# Nanobody edits at an interface with 2-(R)-hydroxypropyl-CoM dehydrogenase

The starting design is a 121-residue nanobody that sits against 2-(R)-hydroxypropyl-CoM dehydrogenase through all three CDR loops and part of its framework. All structures and binding changes described here are computed, not measured.

Target sequence: MSGRLSGKIAIITGAGQQPGSTPGNGRATAIRFAQEGATCVLVDINRDFAEETREMIGEDKALVLAADVTEEAACRNIVGETLDTFGRIDILHNNVGMSKGDRATTDLDADVWDRIMTLNLKSMFMLCKAALPSMRERRSGSIINISSTSSLSMRPTVAYKTSKGAINTFTQHIAAENARFGVRANVIVPGLIDTPMAIERRAAETGRTREEIRAERDAMVPMGHMGEALDVANAAVFLASDEAKYITGALLPVDGGLLLKRG

Starting design: EVQLLESGGGLVQPGGSLRLSCAASGFYFEDWVMSWVRQAPGKGPEWVSGIAAPGDKTYYADSVKGRFTISRDNSKNTLYLQMNSLRAEDTAVYYCARREPDDDGLGYGYRGQGTLVTVSS

Predicted complex (target, then binder):
Amino acid sequence: MSGRLSGKIAIITGAGQQPGSTPGNGRATAIRFAQEGATCVLVDINRDFAEETREMIGEDKALVLAADVTEEAACRNIVGETLDTFGRIDILHNNVGMSKGDRATTDLDADVWDRIMTLNLKSMFMLCKAALPSMRERRSGSIINISSTSSLSMRPTVAYKTSKGAINTFTQHIAAENARFGVRANVIVPGLIDTPMAIERRAAETGRTREEIRAERDAMVPMGHMGEALDVANAAVFLASDEAKYITGALLPVDGGLLLKRG
Amino acid sequence: EVQLLESGGGLVQPGGSLRLSCAASGFYFEDWVMSWVRQAPGKGPEWVSGIAAPGDKTYYADSVKGRFTISRDNSKNTLYLQMNSLRAEDTAVYYCARREPDDDGLGYGYRGQGTLVTVSS
């Protein structure tokens, strides 16, 4: 076999990224899936960012769909275009999320709560709802939902962690619901990953240097350093592949031991 | 429960020195990055300094570099801040904080009740 995902059709959301010195998780996952032989449907609200990912993969290995996954019609269209073009969906990788504007419970505007919950949780529900009928009919499929260590640990802001905790429960529900059809659903739980969103946003918001922010984040991780987007991507390849054929409903930390800290 | 208790604040003249202490309990102190954060009257919180769990790396805001030294004694569950060459702008309530991971970069997680430092002639 030429690759672990050979012949598989994968939808990856959040597959573009803003400029930065390191890759984001969605782009890294799309590249790794293509390297393993998957044909990728690259979904991002910003077409140009997703087109950059397609250029890195090779144009004959990827299709770009610019879409806002907070809209149900857009989610139906992503699945519809994929089925019209390729006839199947083997992998759904739900990676879109954000935490901008999150606050402590008493300080958080309800509109910000709604935006975070819609983007992080409702979008994954709508894409799964659209994709599952095809996966069930084929009796084959792998759904991978990106959560966060924040879902399982202390975080001083409320909406992001709530959305990520709900993703864990939602994923286990659909794993149980669809197991009899041979469709798997699993969660990746990333810790502190060195991505442009993580580093650049914090530098802008706090005025601290990138080096200070990286060093402090490295120090929080038991392994002594942040993860890379490639670490998340490699876990996604495994869960998407037939090597994981008996794994469903799992929460897989990719966190360098962060959740194991005592206290 | 996590408890952090700051001490050592007081009134000092410009150019003077103070040493702050923070007694930690209720968690494995040696596993956590610890920080000092201060809040001047009428201002938002400001990160001052941080120290890695084993104590081998220290970090400082530009405003305090060269004047403040953070240290820790993991055998006594105690965090310290040596403050030298104090200036009027250093007047603030100083908080000991356990640094929690978060995506937003401004998390203060668990912190104590603070100790007041006043720099005044």
């Amino acid at each position: 076999m030429s690759g672990r995902l050979s012949g598989k059709i994968a939808i990856i959301t959040g597959a573009g990224q803003q400029p930065g010195s390191t890759p984001g998780n969605g782009r890294a996952t799309a590249i790794r899936f293509a390297q393993e032989g998957a044909t990728c449907v690259l979904v991002d609200i910003n077409r140009d960012f997703a087109e950059e990912t397609r250029e890195m993969i090779g144009e004959d290995k990827a299709l770009v769909l610019a879409a806002d996954v907070t809209e149900e019609a857009a989610c139906r269209n992503i699945v519809g275009e994929t089925l019209d073009t390729f006839g199947r969906i083997d992998i759904l990788h739900n990676n879109v999320g954000m935490s901008k504007g999150d606050r402590a419970t008493t300080d958080l505007d309800a509109d910000v709560w709604d935006r975070i919950m819609t983007l992080n949780l409702k979008s994954m529900f709508m894409l799964c709802k659209a994709a599952l009928p095809s996966m069930r009919e084929r009796r084959s499929g792998s759904i991978i939902n990106i959560s966060s260590t924040s879902s399982l640990s202390m975080r001083p802001t409320v909406a992001y962690k709530t959305s990520k905790g709900a993703i864990n429960t939602f994923t286990q529900h659909i794993a149980a619901e669809n197991a009899r059809f041979g469709v798997r659903a699993n969660v990746i739980v990333p810790g502190l990953i060195d991505t442009p969103m993580a580093i650049e946003r914090r530098a802008a918001e706090t005025g601290r240097t990138r080096e200070e922010i990286r060093a402090e984040r490295d120090a929080m991780v038991p392994m002594g350093h942040m993860g890379e987007a490639l670490d998340v991507a490699n876990a996604a390849v495994f869960l998407a592949s037939d090597e994981a054929k008996y794994i469903t409903g799992a929460l897989l930390p990719v966190d360098g031991g962060l959740l194991l800290k005592r206290g | 429960e996590v408890q952090l208790l700051e001490s050592g604040g007081g009134l000092v003249q410009p150019g003077g020195s103070l040493r702050l202490s923070c007694a930690a309990s209720g968690f494995y102190f040696e596993d956590w990055v610890m920080s000092w954060v201060r809040q001047a009257p009428g201002k938002g919180p400001e990160w001052v300094s941080g120290i890695a769990a084993p104590g081998d790396k220290t970090y400082y805001a530009d405003s305090v570099k060269g004047r403040f030294t953070i240290s820790r004694d993991n055998s006594k569950n105690t965090l310290y801040l040596q403050m030298n060459s104090l200036r009027a702008e250093d007047t603030a309530v100083y908080y000991c904080a356990r640094r929690e991971p978060d995506d937003d970069g401004l998390g203060y997680g668990y912190r104590g009740q603070g100790t007041l430092v006043t720099v005044s002639s």

Numbering is sequential along each chain and follows no antibody scheme. In CDR1, Tyr28, Glu30, Asp31 and Trp32 gather around target Arg262. Binder Val33, Trp47, Tyr59 and Arg99 lie along the target stretch from Arg208 to Met220, much of it helical. CDR3 places Pro101 against target Leu192 and Leu258, and pairs Asp104 with target Arg201. Every edit is in the binder.

## The target's C-terminus and the Ala219 helix

The design p.Asp31Glu + p.Val33Ala + p.Gly105Tyr, compared with the start, is predicted to enhance affinity. The longer Glu31 keeps the salt bridge to target Arg262 and adds packing and a hydrogen bond to its backbone. Ala33 rests on target Ala219, whereas valine also reaches Met220. Tyr105 meets target Arg103 and Glu205, where glycine has no steady partner. The three edits share the credit and are carried forward.

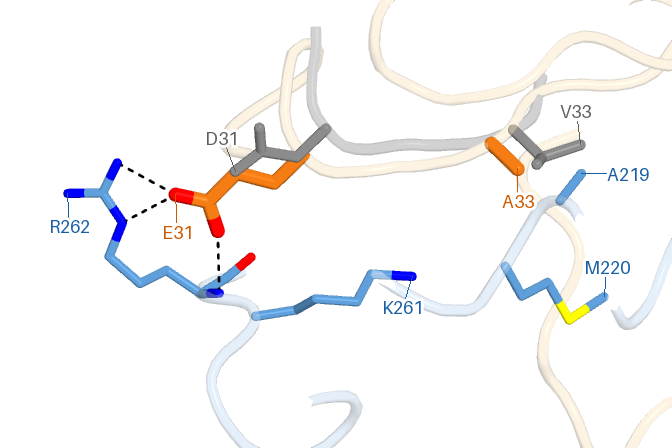
Edits p.Asp31Glu + p.Val33Ala near target Ala219 and Arg262, with old side chains gray, new ones orange and target residues blue. Throughout, dashed lines are the polar contacts of just the one model drawn; the text goes by what most predictions agree on, which may be fewer bonds.

With p.Glu30Asp + p.Tyr59Met, the binder is predicted to bind more avidly. Position 30 gives up only a marginal contact with target Arg262. Met59 lies against target Ala215 and Glu216, in place of tyrosine on Ala215 and Ala219, and its flexible chain may follow the helix better. Both edits are kept.

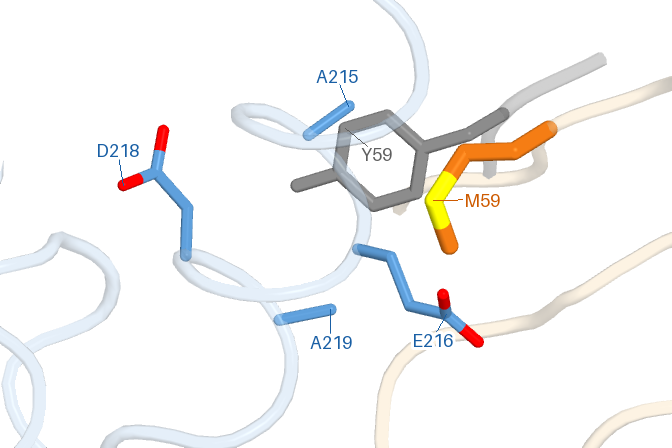
Edit p.Tyr59Met beside target Ala215, Glu216 and Ala219.

## CDR3 and the CDR1 and CDR2 contacts

The predicted effect of p.Asp104Trp + p.Tyr105Phe is roughly neutral. Trp104 trades salt bridges with target Arg201 and Arg202 for packing against Arg202, Glu205 and Thr206, while Phe105 loses a hydrogen bond to target Arg103. New packing may offset the lost polar contacts. Neither edit is kept.

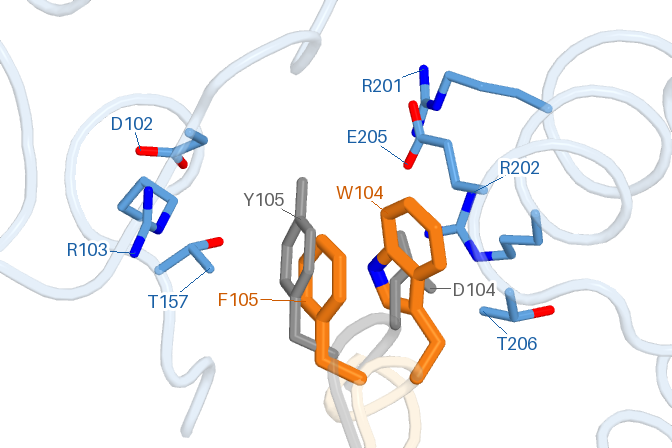
Edits p.Asp104Trp + p.Tyr105Phe near target Arg103, Arg201, Arg202 and Glu205.

For p.Glu31Trp + p.Ala52Leu, predicted binding is much lower, and the pair is dropped. No reliable complex emerges, so the new contacts are unknown. Tryptophan cannot replace the salt bridge to target Arg262, and leucine may crowd target Ala219.

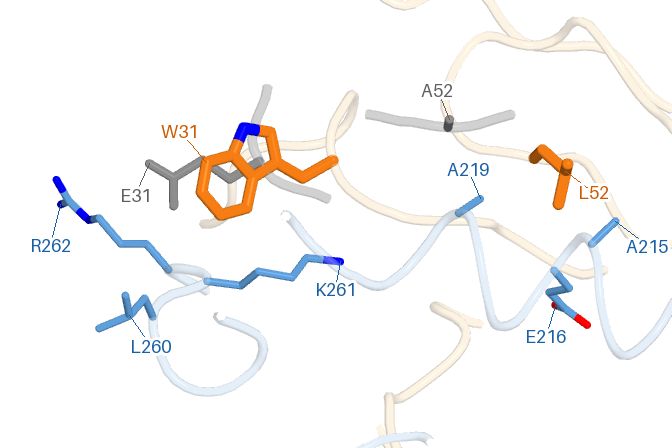
Edits p.Glu31Trp + p.Ala52Leu with target Ala219 and Arg262.

Modelled affinity after p.Tyr28Asp + p.Asp102Gln is sharply reduced, and the binder's placement is uncertain. The edits remove a ring that lies against target Arg262 and a charge that pairs with target Arg155 and Arg202. Either loss could be responsible, and both edits are discarded.

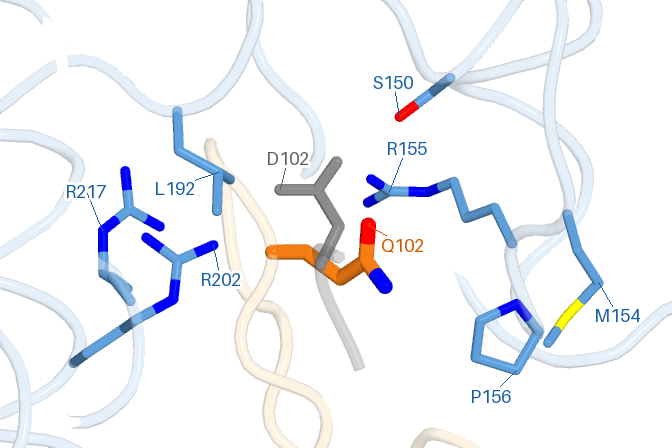
Edit p.Asp102Gln with target Arg155, Arg202 and Arg217.

The design p.Ala33Arg + p.Ala52Val, compared with the best design so far, is predicted to reduce affinity greatly. It has no dependable pose. Both alanines rest on target Ala219, which suggests little room for larger side chains, and both stay.

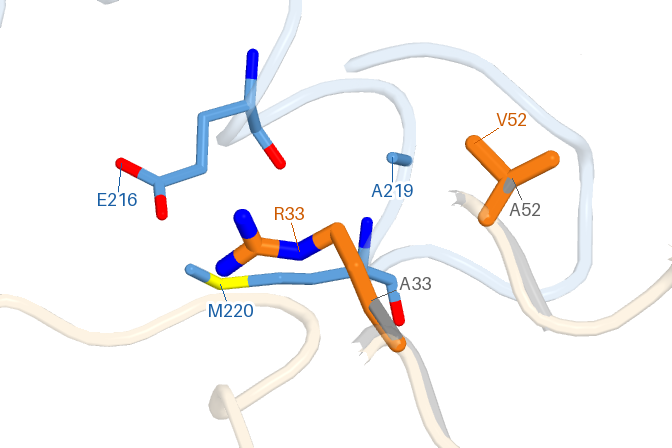
Edits p.Ala33Arg + p.Ala52Val, laid onto the earlier pose, with target Glu216, Ala219 and Met220.

With p.Asp103Glu + p.Tyr105Thr + p.Gly109Asp, the binder is expected to bind far less avidly. Beforehand, Asp103 touches target Pro156, Tyr105 engages target Arg103 and Thr157, and Gly109 has no steady partner. The edited binder cannot be placed reliably, leaving the cause unresolved, and is set aside.

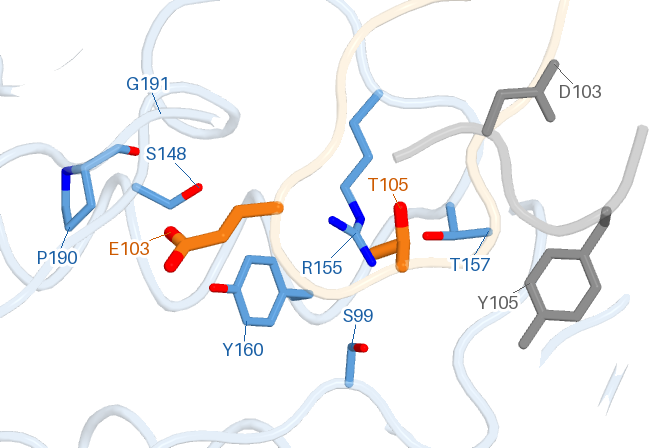
Edits p.Asp103Glu + p.Tyr105Thr, laid onto the earlier pose, with target Ser148, Arg155 and Thr157.

The computed effect of p.Arg99Leu + p.Pro101Gly is favorable for binding. Arg99 pairs with target Glu216 but lies near the like-charged target Arg208, whereas uncharged Leu99 packs against Glu216 and Met220. Gly101 gives up proline's packing on target Leu192 and Leu258. The binder shifts, bringing its Asp102 onto target Thr149 and Ser150 and its Trp32 against Arg262, while shedding some packing along target Met154 to Pro156. Less repulsion and a more flexible loop may both help. Both edits are carried forward.

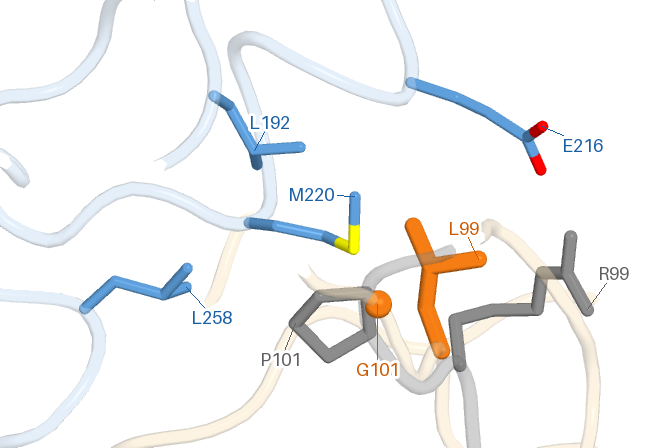
Edits p.Arg99Leu + p.Pro101Gly with target Leu192, Glu216, Met220 and Leu258.

## The target's Ser148 to Tyr160 segment and its surroundings

For p.Phe27Tyr + p.Tyr28Phe + p.Tyr105Leu, expected binding is much lower, and none of the edits is kept. The CDR1 rings retain their contacts with target Gly263 and Arg262. Tyr105, however, now lies against target Arg155 and Pro156, while leucine only grazes Thr206. Binder Asp102 and Asp103 also lose contacts along target Ser148 to Ser150.

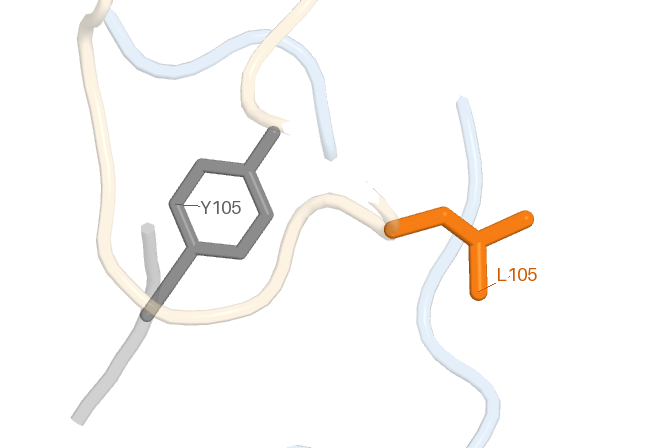
Edit p.Tyr105Leu, with the old binder laid onto the new pose and no target residue near enough to draw.

Predicted affinity after p.Tyr105Met alone is greatly reduced, so tyrosine stays. Methionine finds no steady partner in place of target Arg155 and Pro156. Binder Asp102 and Asp103 lose contacts at target Ser148 and Thr149, although Asp103 gains a salt bridge to Arg155. In this pose, tyrosine appears to hold the neighboring loop residues in position.

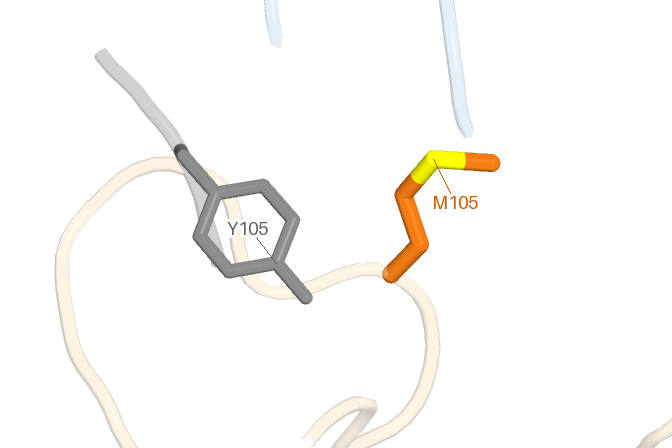
Edit p.Tyr105Met, with the old binder laid onto the new pose and no target residue within drawing range.

The design p.Phe27Tyr + p.Ser35Arg, compared with the best design so far, is predicted to reduce affinity and is dropped. Position 27 loses its faint contact with target Gly263. Arg35 forms a salt bridge with target Glu216, which serine only brushes, but approaches target Arg208. The pose shifts, and binder Asp102 leaves target Thr149 and Ser150. As with Arg99, nearby positive charge may undercut the ion pair.

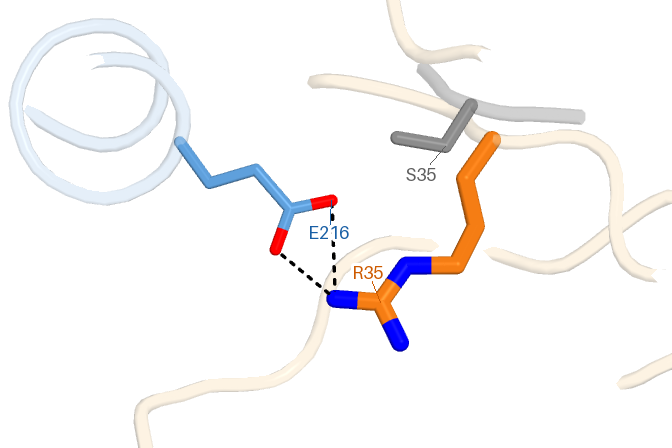
Edit p.Ser35Arg beside target Glu216.

With p.Asp103Glu, the binder is predicted to bind far less avidly. Asp103 nestles against target Ser148, Tyr160 and Gly191, hydrogen bonding to the first two and making a backbone hydrogen bond with Thr149. Glutamate instead pairs with target Arg155 and Arg201 in a shifted pose. The charge is unchanged, so the extra methylene probably spoils a close polar fit. Aspartate is retained.

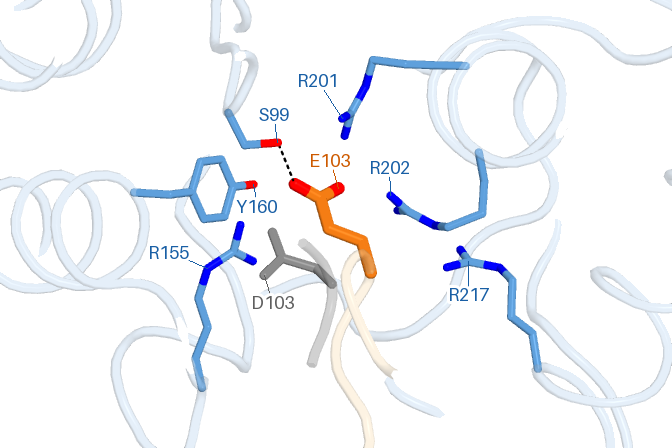
Edit p.Asp103Glu, with the old binder laid onto the new pose, near target Arg155, Tyr160 and Arg201.

## Contacts across the three binder loops

The modelled effect of p.Glu31Gly + p.Gly101Tyr is strongly unfavorable, and no trustworthy pose results. Gly31 lacks the side chain that grips target Arg262, while Tyr101 may be too bulky near target Met220 and Leu258. Neither edit is kept.

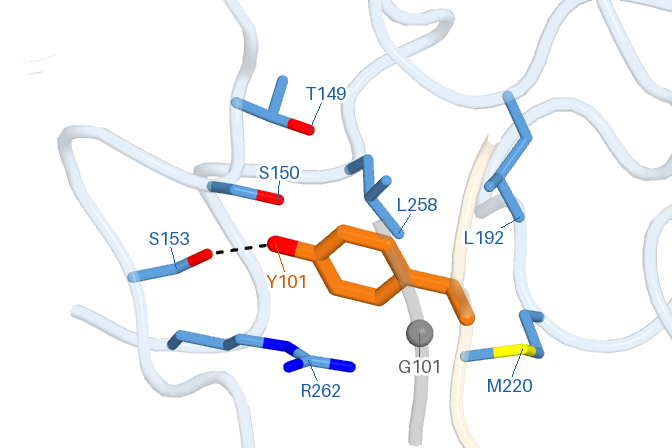
Edit p.Gly101Tyr with target Leu192, Met220 and Leu258.

For p.Met59Tyr + p.Tyr105Trp, computed binding is much lower, and both edits are dropped. Tyr59 keeps target Ala215 and Ala219 but loses Glu216. Trp105 leaves target Arg155 and Pro156 and just reaches Thr157. The binder shifts and again loses contacts at target Ser148 to Ser150, suggesting that an aromatic ring at 105 is not enough in itself.

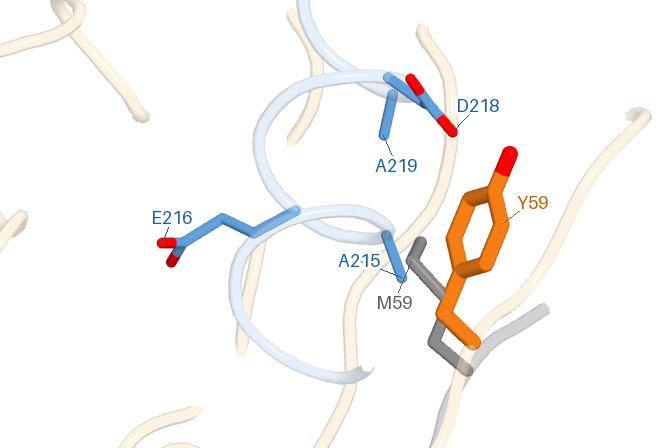
Edit p.Met59Tyr beside target Ala215, Glu216 and Ala219.

Expected affinity after p.Trp32Tyr + p.Leu99Lys + p.Tyr105Trp is sharply reduced, and the design is discarded. The replaced residues cover three target patches: Lys261 to Gly263, Glu216 with Met220, and Arg155 with Pro156. Without a reliable new pose, the loss cannot be traced to any one.

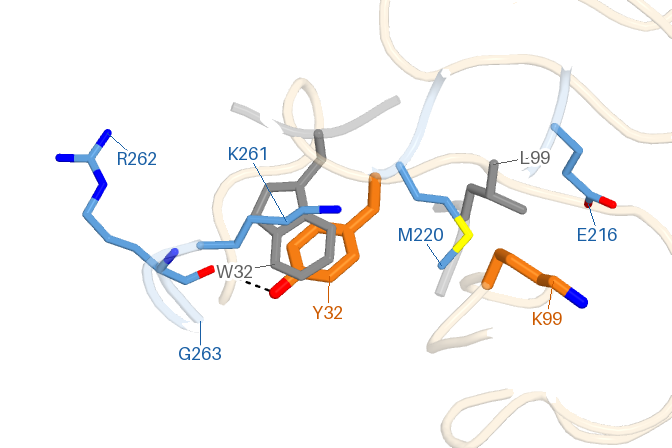
Edits p.Trp32Tyr + p.Leu99Lys with target Glu216, Met220, Lys261 and Arg262.

The edit p.Gly109Gln, compared with the best design so far, is predicted to enhance affinity and is kept. Where glycine has no steady contact, glutamine lightly touches target Met154, Arg155 and Pro156, and binder Phe27 settles against target Gly263. These small changes explain the gain only partly.

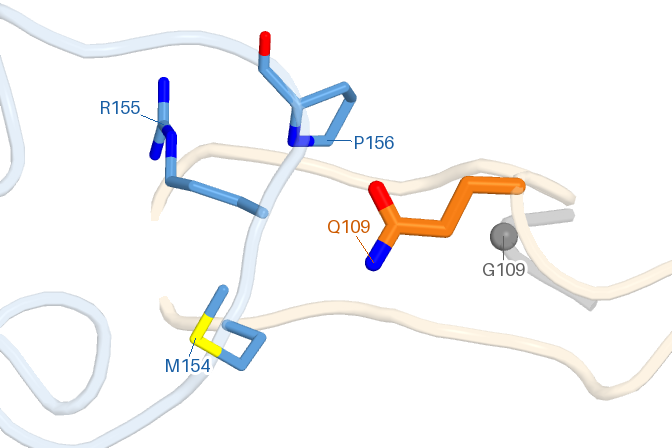
Edit p.Gly109Gln near target Met154, Arg155 and Pro156.

## The whole interface

The best design overall carries p.Glu30Asp + p.Asp31Glu + p.Val33Ala + p.Tyr59Met + p.Arg99Leu + p.Pro101Gly + p.Gly105Tyr + p.Gly109Gln. It is predicted to bind far better than the start, with a confidently modelled interface.

Final design: EVQLLESGGGLVQPGGSLRLSCAASGFYFDEWAMSWVRQAPGKGPEWVSGIAAPGDKTMYADSVKGRFTISRDNSKNTLYLQMNSLRAEDTAVYYCARLEGDDDYLGYQYRGQGTLVTVSS

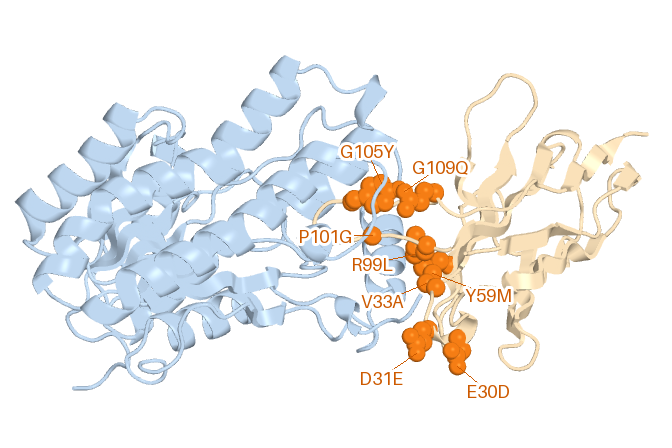
The final complex, with the target pale blue, the binder pale orange and side chains that differ from the start as orange spheres.

The predictions favor an acidic, precisely fitted CDR3 against this arginine-rich site. The clearest evidence comes from single edits, which support a short Asp103 bonded to target Ser148 and Tyr160, Tyr105 against target Arg155 and Pro156, and a neutral, polar Gln109 nearby. Binder Asp102 and Asp104 supply salt bridges, although an earlier pose tolerates Trp104 together with Phe105.

Combined edits give more tentative support to Glu31 and the aromatic Tyr28 and Trp32 around target Arg262. Along the target helix, they favor small alanines at binder positions 33 and 52 and nonpolar Met59 and Leu99, with a flexible Gly101 further along CDR3.

The predictions argue against bulk facing target Ala219, positive charge near target Arg208, and edits that draw CDR3 away from target Ser148 to Ser150, even when new salt bridges form in exchange.